# Editing a nanobody against a pyrroline-5-carboxylate reductase domain

A phenylalanine sits on a helix of our target, with the binder's CDR2 loop gathered around its ring. The target is a pyrroline-5-carboxylate reductase catalytic N-terminal domain-containing protein from Nitrososphaerota, and the binder is a 121-residue nanobody. Every structure and outcome here is computed, and none is measured.

Target sequence: MIGERFIAILGGTAGLGRALALRLTKAGRRVIIGSRDAERAARVAEEVNRIIGGVFAVGDLNEASAAKADLVFFAVPFPGLFQLAKNVKHVMKTGSIAVSCVVPLESDLGGGPEYLEPSSGSAAEALQAILGDGVKVVSALTYIPANALEDLDSPVDCDVVVCGEKEASREVMEVLSLIKGVRPLYAGGLKYSRITERLTVLLIRLNRQYNSDRVGVRFTYI

Starting binder: QVQLVESGGGLVQAGGSLRLSCAASGYTPEIAAMGWFRQAPGKEREGVAAMDLVIGYTLYADSVKGRFTISRDKGKNTVYLQMDSLKPEDTATYYCAAATLKDEVPVSVHWGQGTQVTVSS

This is the structural model for those sequences.
Amino acid sequence: MIGERFIAILGGTAGLGRALALRLTKAGRRVIIGSRDAERAARVAEEVNRIIGGVFAVGDLNEASAAKADLVFFAVPFPGLFQLAKNVKHVMKTGSIAVSCVVPLESDLGGGPEYLEPSSGSAAEALQAILGDGVKVVSALTYIPANALEDLDSPVDCDVVVCGEKEASREVMEVLSLIKGVRPLYAGGLKYSRITERLTVLLIRLNRQYNSDRVGVRFTYI
Amino acid sequence: QVQLVESGGGLVQAGGSLRLSCAASGYTPEIAAMGWFRQAPGKEREGVAAMDLVIGYTLYADSVKGRFTISRDKGKNTVYLQMDSLKPEDTATYYCAAATLKDEVPVSVHWGQGTQVTVSS
């Protein structure tokens, strides 16, 4: 079980990664914020600590951050995923868990909010192939509304579907349960990330249709 | 400044083939991915194919799977789009795009000027 050691958030200086750092530190977890720029990572960690009123966050380069943690979130845009994975694969601890928060969208290349299917089937499956057998990949947080996550005064009104190896997924779900309002739901092996990554497209379309910036998901009768 | 130069467009009969190329030149920060988009008159621009330049993973729109193949020259920032079994609905201006990483967020995207592909029935 992942205990009181650092949780690493790679690409954690902005967007989903920063929002996640805020939520996990608010819940009392120690976080190491990874970046390509160690000084920016340190500045963001100081900002997180100031907001939370503690010393729960530190910042470092992505590689150093991944090396120090048993649970590592990949919170980068899709075009940056594979270089990051290649850079950290040899420094991640054997037996650690990588959480893919990544969705391959046309908008990452300047297009619209449509899914681009990678040859692996999903971004999470590609990440698993790159990292190899020593690290287990879990898909989570692919469609969570980042704006809701940033709003620390409110619970996050969103279920989070988690896919991956069952034991690794359980550990991720325990951490995600620390985020007020989030209910993690296990949906099976990593191949189901093909579905959960695509759910992002539906939520983007609903945001547009209903002029929202935080459409979430609740599964009823569970 | 990254400059993207497309080539290989033209006129072809339905069922024919064309090969587009896109070369990146000028100041070239780390390019993480390159891809092809297209826009037909009166339609929105849509993604066609993309490739991660680190490990070569390919991505395709459903409309072109099995007919189009993206590839690259390893060691160069050049990608190709082989377009087989062309249909009149593939008629469009085809644009090359390149995603560069300045930091983890945001990603900067650079565009070529486009090359015309016309498929006659």

Numbering runs sequentially along each chain, not by an antibody scheme, and that phenylalanine is target F82. The binder's CDR3 reaches another patch, around target G11, S35 and R36. Each design edits the baseline, meaning the best binder so far.

1. Does the binder hold more tightly or more loosely with L to F at position 59, D to I at 103 and V to T at 105? Result: more loosely, by prediction. In the baseline, binder L59 lies against target F78, L116, E117 and P118, binder D103 against target R40, and binder V105 against target P77. The variant has no reliable pose, and no single edit can be blamed.

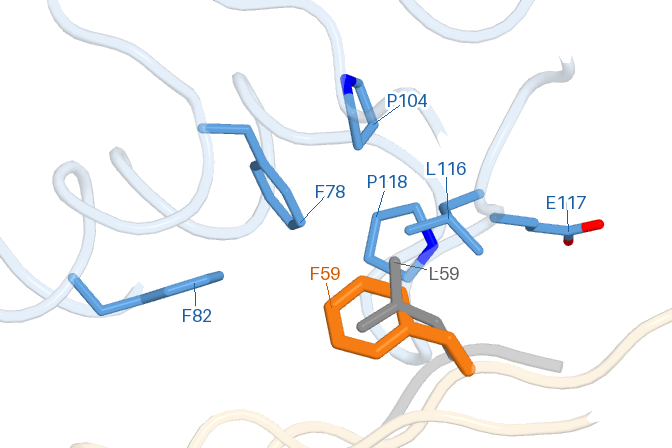
L to F at position 59, with the old side chain gray, the new one orange and target residues, including F78, L116 and P118, blue. Dashes in these pictures mark polar contacts in a single prediction; the description keeps to bonds found in a majority of the models.

2. Suppose we introduce I to F at position 55. What happens to binding? Result: it is predicted to improve greatly, and this becomes the baseline. The ring keeps isoleucine's contacts with target F82 and I130 and adds K86. Binder V54 also reaches target K86, and binder Y57 reaches target I130. The larger, flat side chain probably fills this helical surface better.

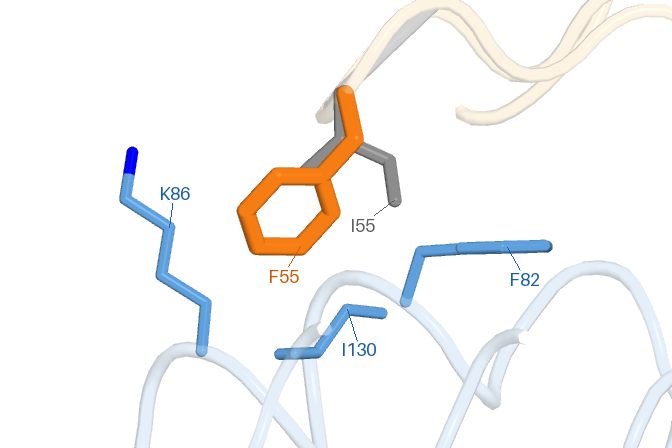
I to F at position 55, with target F82, K86 and I130.

3. Is a variant with D to V at position 52 worse than the baseline, better or comparable? Result: far worse in the prediction. Valine touches target F78 as well as aspartate's partner F82, but elsewhere binder V54 loses target K86, and binder T58 loses a hydrogen bond to target S119. Aspartate may help hold CDR2 in shape.

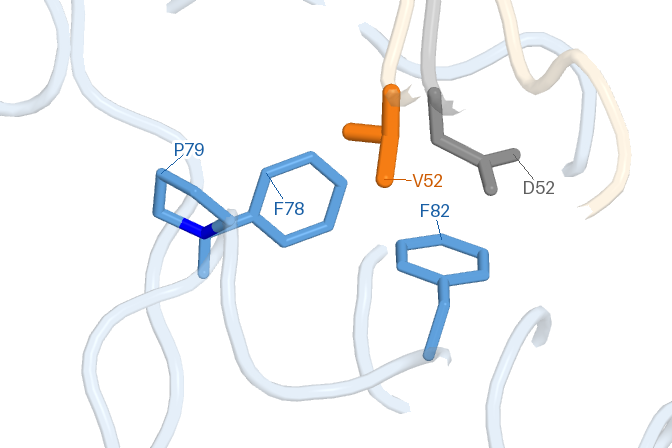
D to V at position 52, with target F78, P79 and F82.

4. Given Y to T at position 57, L to I at 59 and E to D at 104, does the binder hold more firmly or less? Result: much less firmly, as modelled. Binder Y57 and L59 normally cover a largely nonpolar surface including target F78, F82 and I130, while binder E104 hydrogen-bonds to target S35 and R36. Without a trustworthy new pose, we cannot tell which contacts fail.

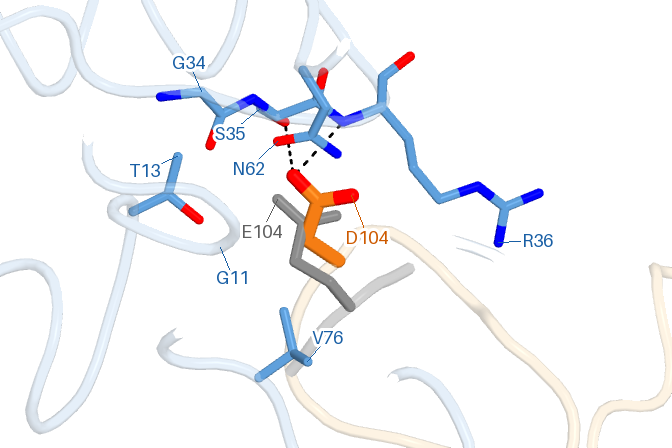
E to D at position 104, with target G11, S35, R36 and N62.

5. Is binding worse or better with A to V at position 33? Result: predicted to be better, and the edit is carried forward. Alanine only grazes target L109, whereas valine rests against target F78, P79 and L109. Its two extra methyl groups plausibly fill a small hydrophobic gap.

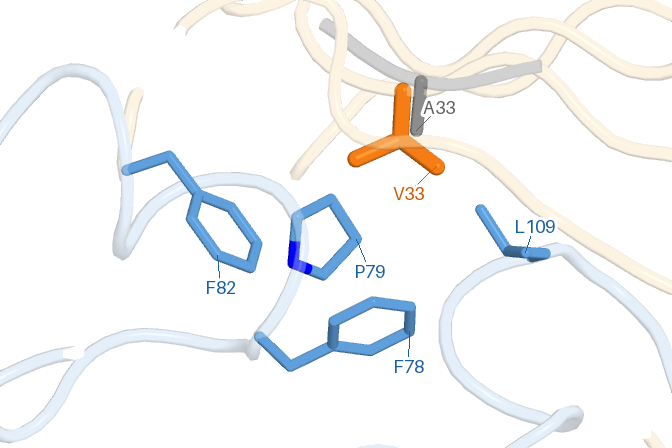
A to V at position 33, with target F78, P79 and L109.

6. Does Y to F at position 57 leave the binder behaving any differently? Result: essentially no differently in computed binding, so tyrosine stays. Both rings contact target F82, S120, A126 and I130, which suggests that the hydroxyl adds little.

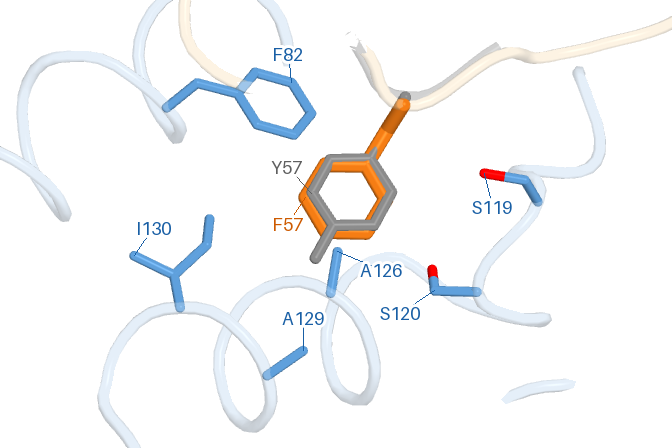
Y to F at position 57, with target F82, S120, A126 and I130.

7. Can you tell whether V to I at position 54, E to D at 104 and V to T at 109 tighten or loosen binding? Result: neither, by prediction, and the baseline stands. Binder I54 keeps target F82 and Q83 but loses K86. Binder D104 occupies glutamate's pocket, and binder T109 adds a hydrogen bond to the backbone of target L109. These effects may be small, or may cancel.

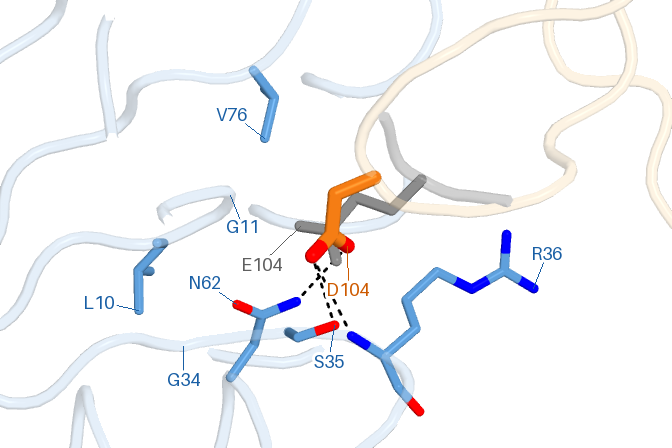
E to D at position 104, with target G11, S35, R36 and N62.

8. Suppose we make V to W at position 33. What follows? Result: binding is expected to weaken sharply. Tryptophan keeps valine's partners, adds target F82 and hydrogen-bonds to the backbone of target P79. Yet binder A99 loses target P79, and binder E104 loses its bond to target N62. The bulky ring probably overfills the gap and disturbs CDR3.

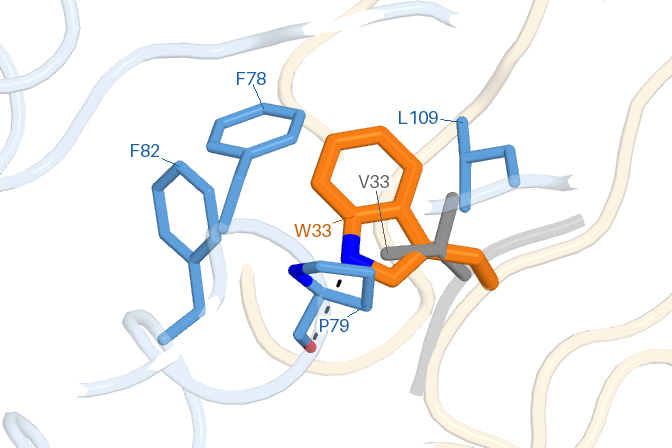
V to W at position 33, with target F78, P79, F82 and L109.

9. How does a variant with A to I at position 50, T to F at 58 and E to T at 104 compare with the baseline? Result: its predicted binding is far worse. Beforehand, binder A50 just brushes target L109 and L116, binder T58 pairs backbones with target S119, and binder E104 bonds to target G11, R36 and N62. The variant cannot be placed with confidence, so the cause stays open.

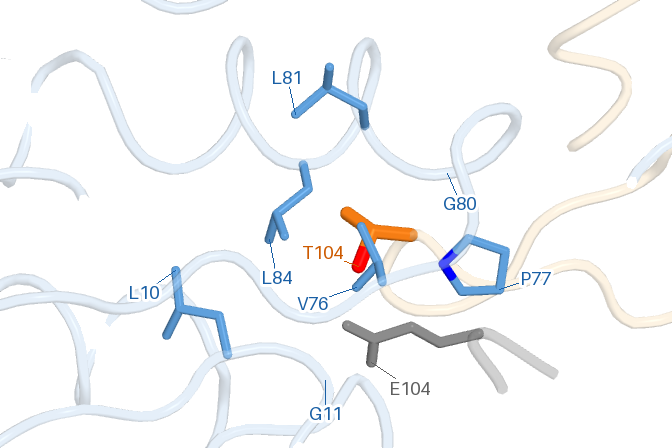
E to T at position 104, laid onto the earlier design's pose, with target G11, V76 and P77.

10. With D to S at position 52, does the hold grow firmer or looser? Result: much looser, as computed. Aspartate's only target partner is F82, and serine yields no dependable pose, so the contacts do not explain the drop. Since valine also fares badly, a role for aspartate in shaping the loop is a reasonable guess.

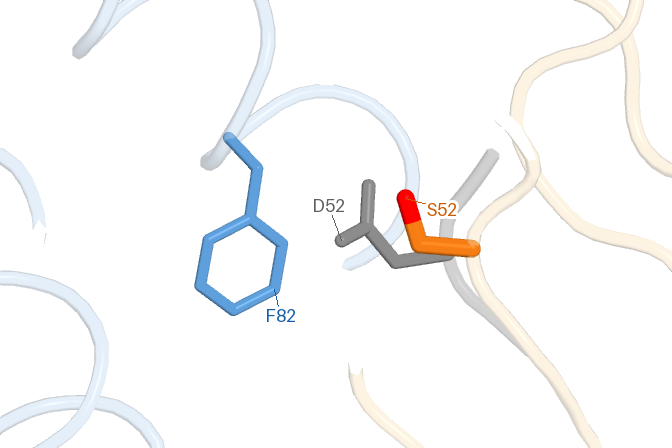
D to S at position 52, with target F82.

11. Is binding worse or better with Y to F at position 57, E to D at 104 and V to S at 107? Result: about unchanged in the prediction, and the baseline stays. Binder F57 keeps tyrosine's contacts, and binder D104 still bonds to the target R36 backbone. Serine gives up valine's contacts with target P77 and P79, which seem dispensable in this combination.

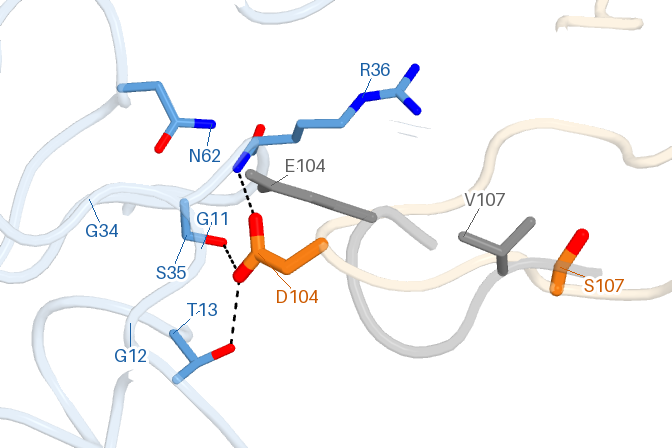
E to D at position 104 and V to S at 107, with target T13, S35 and R36.

12. Do F to L at position 55, L to V at 101 and E to D at 104 make any difference? Result: yes, modelled binding is weaker. Binder positions 54 and 55 both lose target K86, and binder V101 trades target Q83 for P79 and G80. Binder D104 hydrogen-bonds only to target S35. A cost for losing the ring would fit design 2, but that edit is not isolated here.

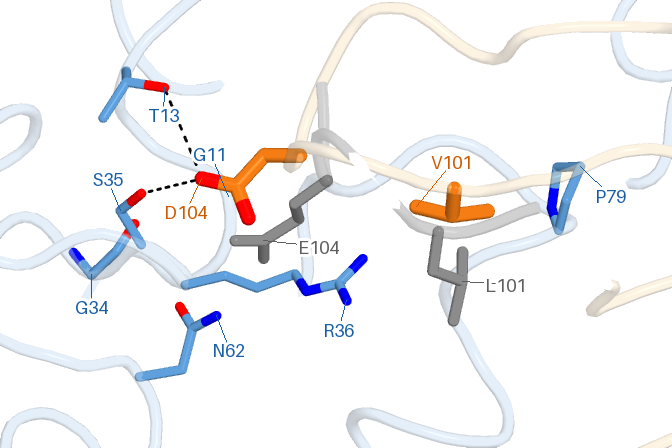
E to D at position 104 and L to V at 101, with target S35, R36 and P79.

13. Would you say that F to Y at position 55, Y to D at 57 and T to V at 58 tighten or loosen binding? Result: they are predicted to loosen it greatly. Binder Y55 keeps phenylalanine's partners, and binder V58 keeps the backbone pairing with target S119 but loses another bond to it. Binder D57 bonds to target S119 while giving up S120, A126 and I130. Replacing a ring with a charge beside nonpolar surface is a plausible cause, though the other edits may contribute.

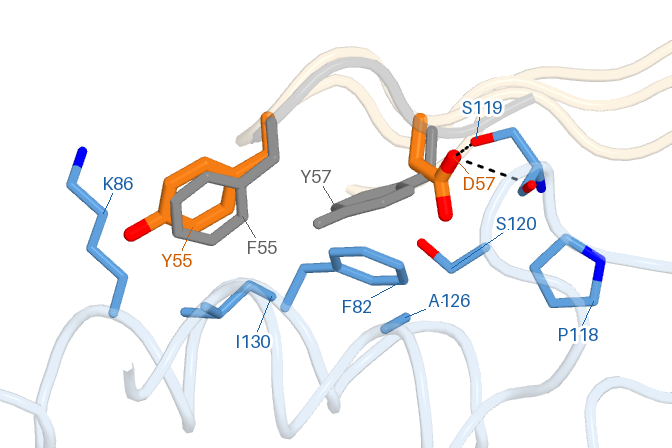
Y to D at position 57 and F to Y at 55, with target F82, S119, A126 and I130.

14. Suppose E to D at position 104 comes alone. What happens? Result: little change in expected binding, so the baseline remains. The shorter acid keeps hydrogen bonds to target N62 and the R36 backbone, and trades one to target G11 for one to S35. The pocket seems to accept either carboxylate.

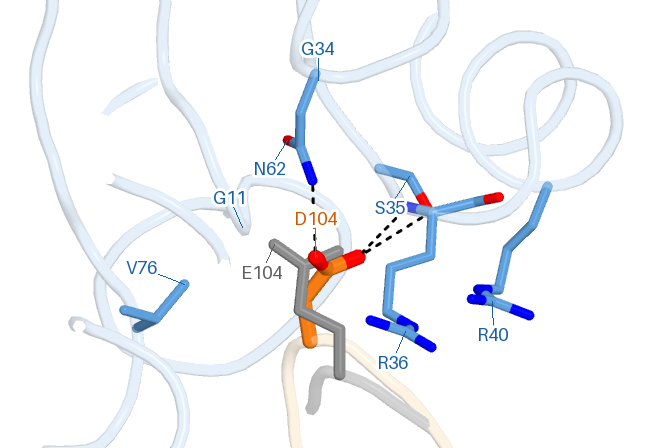
E to D at position 104, with target G11, S35, R36 and N62.

15. Is a variant with V to T at position 54 worse, better or comparable? Result: comparable by prediction, and valine stays. Threonine has a similar shape and keeps target F82 and K86, losing Q83. This spot apparently tolerates some polarity.

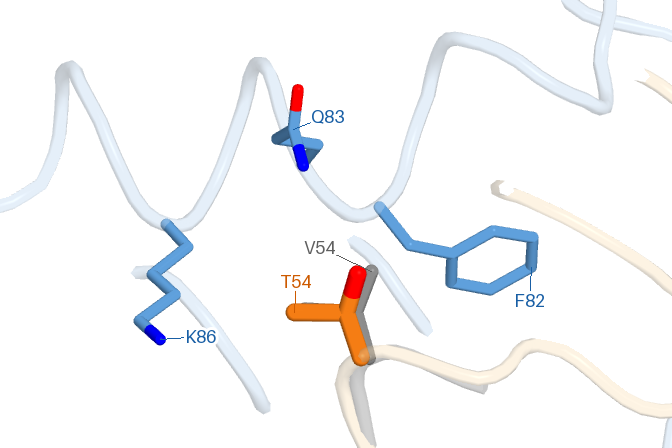
V to T at position 54, with target F82, Q83 and K86.

16. Given E to D at position 104, V to H at 105 and V to T at 109, does the binder hold more firmly or less? Result: more firmly, as modelled, and all three edits enter the baseline. Binder D104 gains a salt bridge with target R36. Binder H105 keeps target A14 and P77 and adds a hydrogen bond to the target G11 backbone, while binder T109 adds one to the target L109 backbone. The edits at 104 and 109 also appear in design 7 without a gain, so histidine may matter, but it is never tested alone.

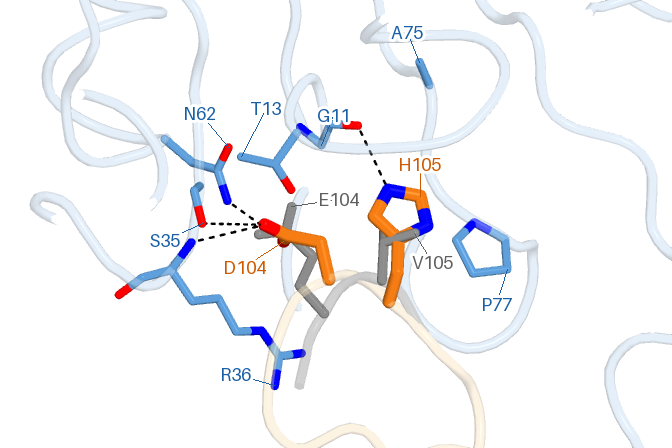
E to D at position 104 and V to H at 105, with target G11, S35, R36 and P77.

17. Is binding worse or better with V to F at position 33, L to R at 59 and D to H at 104? Result: predicted to be far worse, with no credible pose. Phenylalanine may crowd valine's place by target P79, arginine brings charge to leucine's place by target F78 and L116, and histidine removes the acid paired with target R36. Any of these could contribute.

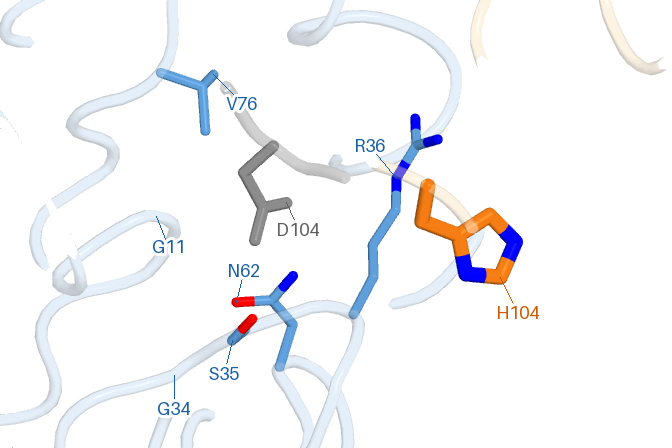
D to H at position 104, laid onto the earlier design's pose, with target S35, R36 and N62.

The best overall is design 16, which has a confidently modelled interface and is predicted to bind far better than the start. It carries A to V at position 33, I to F at 55, E to D at 104, V to H at 105 and V to T at 109.

Final binder: QVQLVESGGGLVQAGGSLRLSCAASGYTPEIAVMGWFRQAPGKEREGVAAMDLVFGYTLYADSVKGRFTISRDKGKNTVYLQMDSLKPEDTATYYCAAATLKDDHPVSTHWGQGTQVTVSS

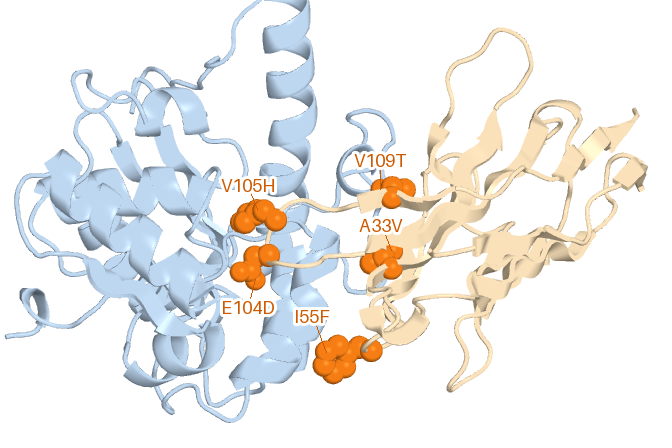
The final complex, with the target pale blue, the binder pale orange and the side chains that differ from the start as orange spheres.

So what does this target want? Around target F82 and I130, the predictions favor aromatic rings: phenylalanine at binder position 55, and tyrosine or phenylalanine at 57. Beside target P79 and L109, they favor a modest hydrophobic side chain, valine, at binder position 33. In the pocket by target S35 and R36, they favor either acid at binder position 104, with the best result from D104, H105 and T109 together. Binder positions 54 and 107 appear more forgiving.

The predictions argue against tryptophan at binder position 33 and against replacing binder D52, even when the replacement touches more of the target. They also favor keeping binder T58 and L59 and avoiding a small or charged residue at 57, though that evidence comes only from combined edits.